# Side-chain replacements in a minibinder against an archaeal uL30-like protein

The target was the archaeal large ribosomal subunit protein uL30-like ferredoxin-like fold domain-containing protein.

Target sequence: MICIIRIKGQVGINKDVKETLFRLRLRRKYSCITLETTKENMGMLKKVRSFVSYGEISKETYEELLKKRGKKVQGKLKPFFRLHPPRGGAETKVHYPKGILGENKEMDKLVGRML

Starting binder sequence: GEALFNLIINFINAALEALDIFLYHLARSKNPRLKRRIREAIAFFNERLDAVEDADDAGMEPKDLADLVYKNAGLLRDEYISAMREIIRDQ

Backbone model:
Amino acid sequence: MICIIRIKGQVGINKDVKETLFRLRLRRKYSCITLETTKENMGMLKKVRSFVSYGEISKETYEELLKKRGKKVQGKLKPFFRLHPPRGGAETKVHYPKGILGENKEMDKLVGRML
Amino acid sequence: GEALFNLIINFINAALEALDIFLYHLARSKNPRLKRRIREAIAFFNERLDAVEDADDAGMEPKDLADLVYKNAGLLRDEYISAMREIIRDQ
């Protein structure tokens, strides 16, 4: 299970990337989605990699995400989560491991800091 | 259809651009009263964005959803003008 968190705001984003982020429901800074690892999903992720943090998360992390950030509208779970900024701060312009941008091999820890 | 989708994407992206402007001024202001006003504007914007997205996610009828978007666009325009007046007055 791949978790994706929008890190960058609106500045400097071309139209194709904006639309891809919008369709993924990564519309606001620190919005979060989970995806199955399909070719289509990885293709969309490829377009937006420079604007997000992403990586594998455990079942335990996903259950915490649902518990703390899951929201339902008329009995239907929303297809995205809203997270808080990471506690303890984060370097948002620098790639993992110095910052949080891009592929993150410790995604469970990042999600936990944003719950 | 596609017309409603474009209406929603344009509404949300315009609101997000305004939020970036508010965050810029929030970070640079040393005036506590202005910072509070900017935080209130940010909260108001997020609340209106949530209302539109929640309605869309709930499957609101297209005509009703379009009406909701137009209503909230007006509310956000008024809030933006009010908040920017305070920001400009402080400069």

All structures and outcomes described here were computed, and none was checked by experiment.

## 1. D57E

Against the running best, initially the starting design, D57E was predicted to give a poorer binder. Asp57, in the binder's second helix, had formed a salt bridge with target Arg25. Glutamate kept the charge and added one methylene group, yet the mutant could not be placed reliably on the target, leaving no contacts to explain the decline.

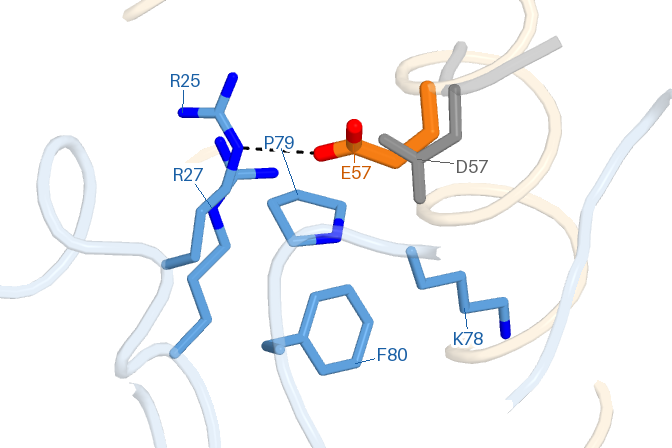
D57E with target Arg25, Arg27 and Phe80, showing the old side chain in gray, the new one in orange and target residues in blue. Each close-up shows one of several predicted models, with close polar atoms joined by dashes; only those that persist from model to model count as bonds in the text.

## 2. L16E+D54Q

Relative to the running best, L16E+D54Q was expected to bind worse. Leu16, in the binder's first helix, had rested against target Gln10, while binder Asp54 had paired with target Lys78. The mutant had no dependable modelled position. Removing the charge opposite Lys78 may have hurt, but the two replacements could not be judged separately.

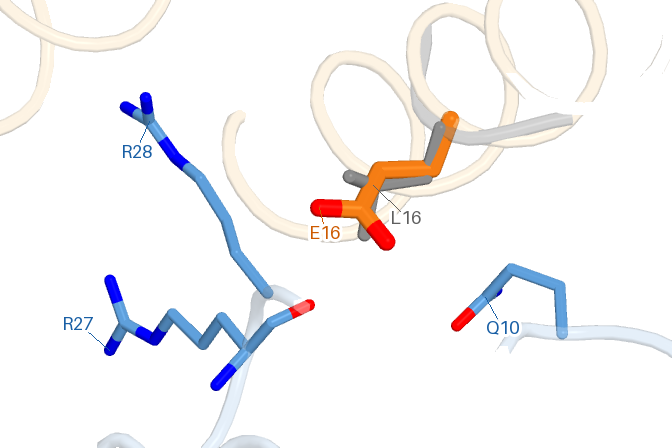
L16E laid onto the earlier design's pose, with target Gln10, Arg27 and Arg28.

## 3. N46E+D54L

With N46E+D54L in place, predicted binding was weaker than for the running best. In the binder's second helix, Asn46 had only grazed target Arg28, and Asp54 had made a salt bridge to target Lys78 that leucine could not form. That loss was again a possible cause, although the mutant's placement was too uncertain to interpret.

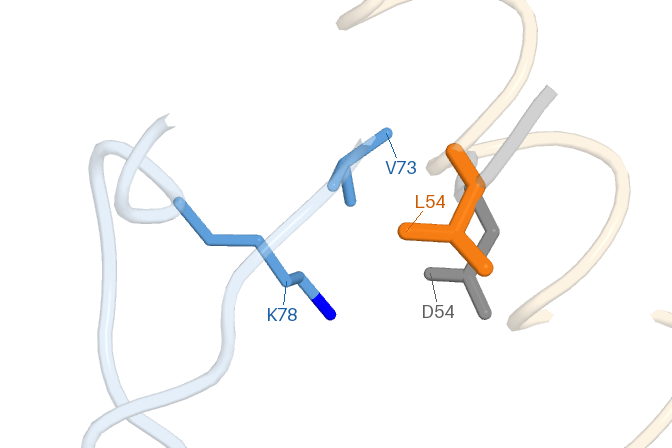
D54L with target Val73 and Lys78.

## 4. E53Y+D54F

The binder bearing E53Y+D54F was predicted to stick to the target far worse than the running best. Binder Glu53 had formed salt bridges with target Arg25, Arg27, Arg28 and Arg82, next to the pairing of binder Asp54 with target Lys78. No reliable complex emerged. Two neutral aromatic rings were probably poor substitutes for carboxylates on such a positive surface, and the starting design remained the running best.

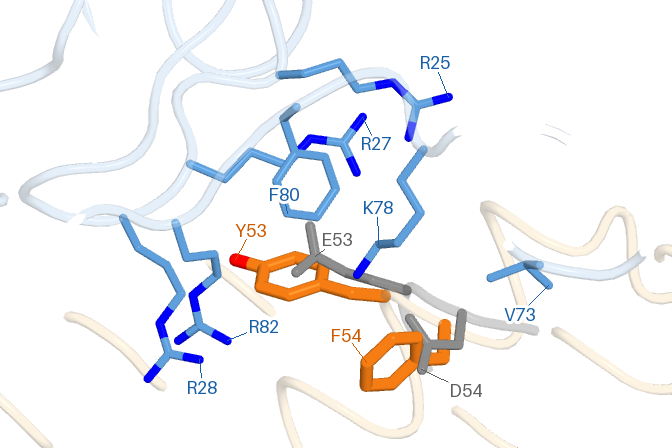
E53Y+D54F with target Arg25, Arg27, Arg28, Lys78 and Arg82.

## 5. L16D

The L16D mutant looked, in prediction, like a far better binder than the running best. Whereas leucine had touched target Gln10, aspartate lay against target Lys29 and hydrogen-bonded to its backbone.

The binder also shifted. Its Glu2 gained a salt bridge to target Lys15, its Phe5 traded target Arg23 for Glu19, and its Ile8 took over from Ile12 against target Phe22. Binder Glu17 lost its salt bridge to target Lys18. A short hydrogen-bond acceptor plausibly anchored this new arrangement in a way leucine could not. L16D was carried forward.

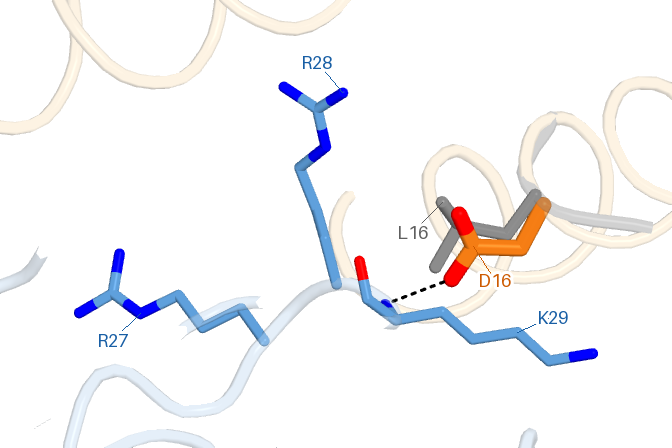
L16D with target Arg27, Arg28 and Lys29, the old binder laid onto the new pose.

## 6. I12L+L23Y

When I12L+L23Y was put into the first helix, predicted affinity rose. Binder Leu12 lay against target Arg27 and Arg28, as isoleucine had. Binder Tyr23 kept leucine's contact with target Pro85 and also reached His84, suggesting that a broad ring covered this loop better.

Elsewhere, binder Asp16 gained packing and a salt bridge with target Arg28, and binder Asn46 settled against target Arg82, although binder Ile8 left target Phe22. Neither replacement could be credited alone, and both were kept.

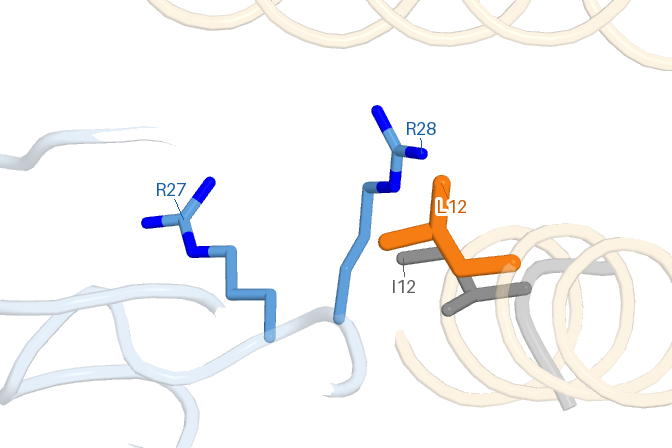
I12L with target Arg27 and Arg28.

## 7. D16E

Against the running best, D16E was predicted to make a much poorer binder. Glutamate still touched target Lys29, but lost aspartate's hydrogen bond to that backbone, along with the packing and salt bridge at target Arg28. Because the charge was unchanged, the likely cause was geometry: one extra methylene group carried the carboxylate out of position. Asp16 stayed in the binder.

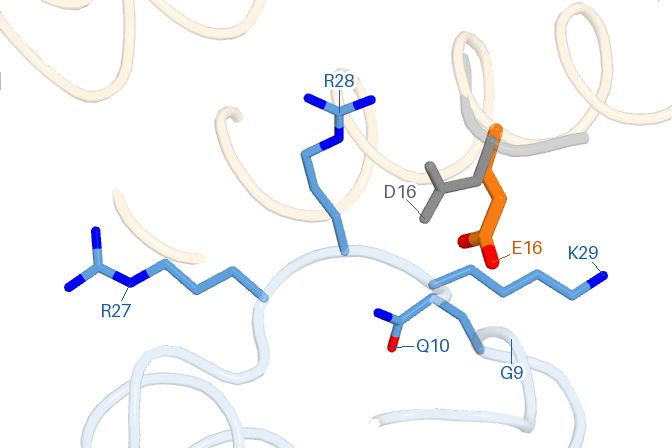
D16E with target Gln10, Arg27, Arg28 and Lys29.

## 8. L49P+E53Q

Relative to the running best, L49P+E53Q was expected to bind about the same. Binder Pro49 maintained leucine's contact with target Arg28, despite proline's tendency to strain helices. Binder Gln53 gave up glutamate's salt bridges to target Arg25 and Arg27 and only brushed Phe80.

Binder Phe45 and Asn46 gained backbone hydrogen bonds with target Arg28, while Asn46 moved its earlier hydrogen bond from Arg28 to target Arg82, against which it no longer packed. The new bonds may have offset the losses. The mutant was not adopted.

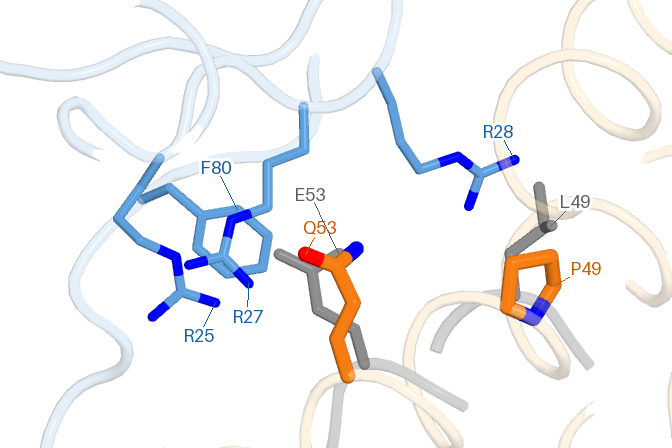
L49P+E53Q with target Arg25, Arg27, Arg28 and Phe80.

## 9. L19V+D20Y

With L19V+D20Y in the first helix, computed binding was weaker than for the running best. Binder position 19 scarcely reached target Arg28 with either side chain. Binder Tyr20 exchanged aspartate's salt bridge to target Lys29 for a hydrogen bond to its backbone and packing against Lys29, Tyr30 and Pro85.

Binder Asp16 also lost its packing against target Lys29, and binder Asp50 switched a salt bridge from target Arg28 to Lys78. The ring's added contacts apparently did not repay these disturbances, and the pair was dropped.

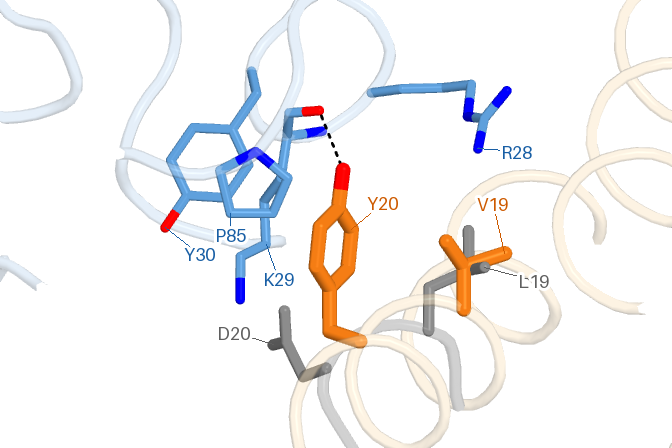
L19V+D20Y with target Arg28, Lys29, Tyr30 and Pro85.

## 10. N13T+D16Q

The binder bearing N13T+D16Q was predicted to hold the target less well than the running best. Binder Thr13 touched target Gln10, as asparagine had. Binder Gln16 retained only packing against target Lys29, losing the backbone hydrogen bond and the interactions with target Arg28. The resemblance to D16E suggested that the longer side chain was responsible, although an effect of N13T could not be excluded. Neither was kept.

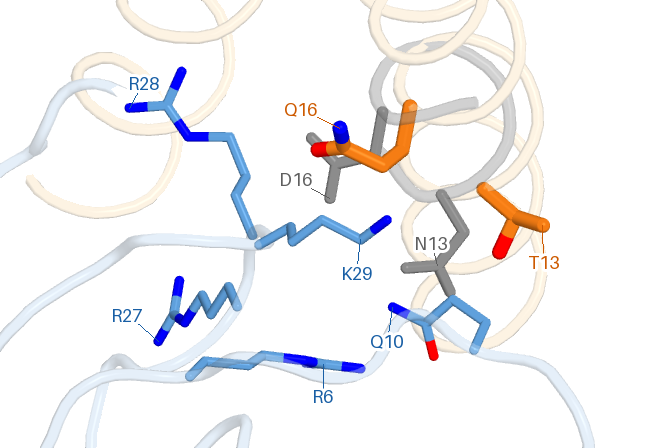
N13T+D16Q with target Gln10, Arg28 and Lys29.

## 11. Y23R

The Y23R mutant, as modelled, looked like a far worse binder than the running best. Tyrosine had covered target His84 and Pro85. Arginine touched target Tyr30 and Pro85, left His84, and brought a positive charge close to target Arg28. Repulsion and the loss of ring packing probably both contributed. The binder retained Tyr23.

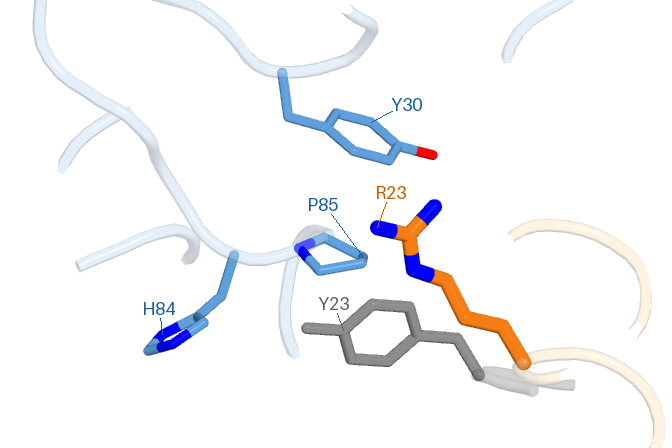
Y23R with target Tyr30, His84 and Pro85.

## 12. L49A+D56I

When L49A+D56I was put into the second helix, predicted affinity rose. Binder Ala49, though smaller than leucine, still touched target Arg28. Binder Ile56 gave up aspartate's salt bridge to target Arg27 and instead met target Phe22, which binder Ile8 also rejoined. Binder Asp50 gained a salt bridge to target Lys78, while binder Glu53 gained packing against target Arg27 and lost its bridge to Arg25.

Fuller hydrophobic cover of Phe22 was a plausible explanation, but neither replacement was tested alone. Both entered the running best.

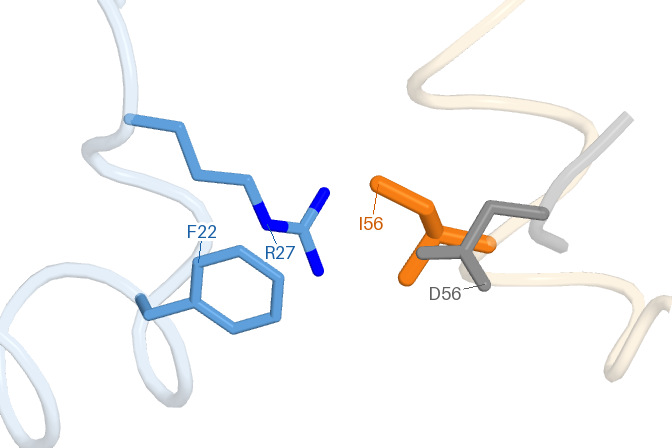
D56I with target Phe22 and Arg27.

## 13. L12I+Y23Q

Against the running best, L12I+Y23Q was predicted to yield a poorer binder. Restoring isoleucine at binder position 12 preserved the contacts with target Arg27 and Arg28. Binder Gln23 reached target Pro85 but not His84, and binder Asp50 lost its bridge to target Lys78. The contacts pointed toward the missing ring as a cause, without isolating it. The pair was set aside.

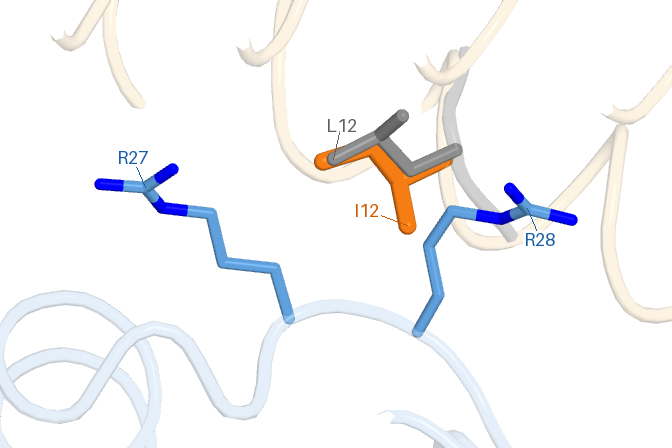
L12I with target Arg27 and Arg28.

## 14. D57E

Relative to the running best at this stage, D57E was expected to bind about the same. Like aspartate, glutamate lay against target Arg25 and formed salt bridges with Arg25 and Arg27. Binder Ile9 gained contact with target Gln10, while binder Ile8 left target Phe22. Target Arg82 lost its packing with binder Asn46 and its bridge to binder Asp50.

A replacement unfavorable in the starting design was thus tolerated here, perhaps because the rest of the interface was better anchored. It was not carried forward.

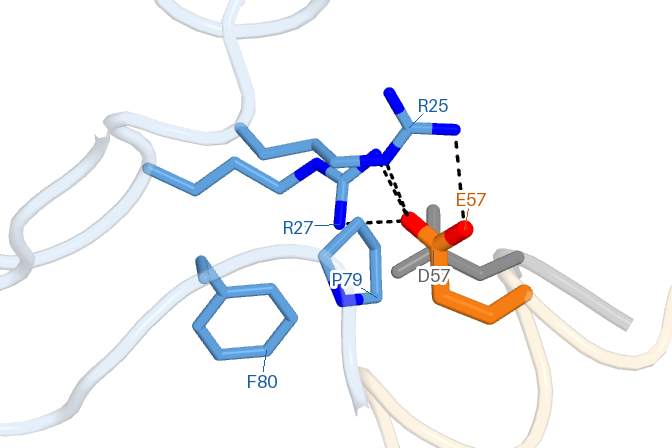
D57E with target Arg25, Arg27, Pro79 and Phe80.

## 15. I8W+D54Y

With I8W+D54Y in place, predicted binding was much weaker than for the running best. Binder Trp8 kept isoleucine's contact with target Phe22 and added Arg27. Binder Tyr54 rested on target Val73, forfeiting the salt bridge to Lys78.

Along the first helix, binder Phe5, Ile9 and Leu12 lost contact with target Glu19, Phe22 and Arg27, respectively. The bulky indole may have displaced its neighbors while the second helix lost a charge pair. Both replacements were discarded.

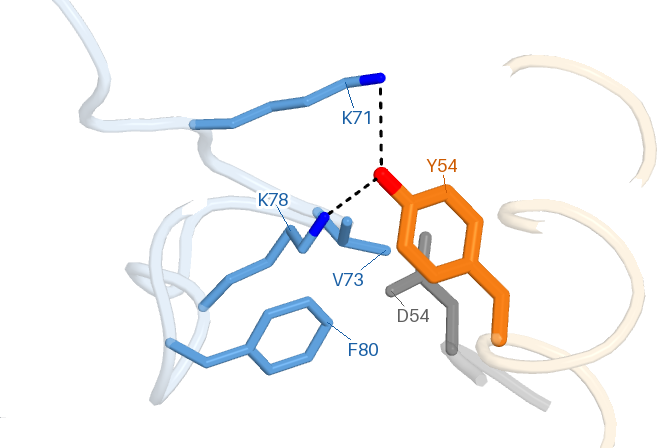
D54Y with target Lys71, Val73, Lys78 and Phe80.

## 16. A49F+D50E

The binder bearing A49F+D50E was predicted to stick far less well than the running best. Binder Phe49 still touched target Arg28. Binder Asp50 had bridged target Arg28, Lys78 and Arg82 and rested on Phe80, whereas Glu50 packed and paired only with target Lys71.

Binder Asp16 also lost its hold on target Arg28, and binder Ile9 moved from target Phe22 to Gln10. Added bulk at either replaced position may have disrupted the network around Arg28. Neither replacement was kept.

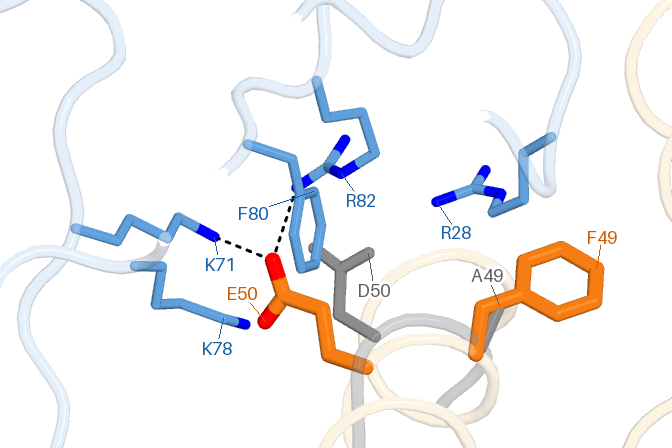
A49F+D50E with target Arg28, Lys71, Lys78, Phe80 and Arg82.

## What the predictions favored

The best design overall was mutant 12, carrying I12L+L16D+L23Y+L49A+D56I. It was predicted to bind far better than the starting design, with a confidently modelled interface.

Final binder sequence: GEALFNLIINFLNAADEALDIFYYHLARSKNPRLKRRIREAIAFFNERADAVEDAIDAGMEPKDLADLVYKNAGLLRDEYISAMREIIRDQ

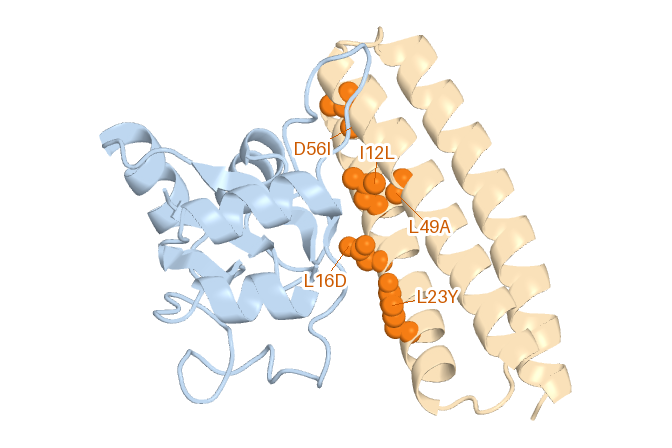
The final complex, with the target in pale blue, the binder in pale orange and side chains that differ from the start as orange spheres.

The predictions favored acidic side chains facing the target's basic loops. The clearest preference was for binder Asp16, whose short side chain reached both target Arg28 and the Lys29 backbone. Binder Asp20 paired with target Lys29, while binder Asp50, Glu53, Asp54 and Asp57 together engaged target Arg25, Arg27, Arg28, Lys78 and Arg82, assisted by binder Asn46. Later designs tolerated glutamate at binder position 57, and glutamine at 53 alongside Pro49.

They also favored hydrophobic packing: binder Phe5, Ile8, Ile9 and Ile56 around target Phe22, binder Leu12 and a small Ala49 against target Arg28, and the ring of binder Tyr23 over target His84 and Pro85.

The binder changes most clearly disfavored were lengthening Asp16 and placing arginine at position 23. On the less direct evidence of paired replacements, the predictions also argued against removing the charge at 20 or 54, lengthening Asp50, and placing large aromatic rings at 8 or 49.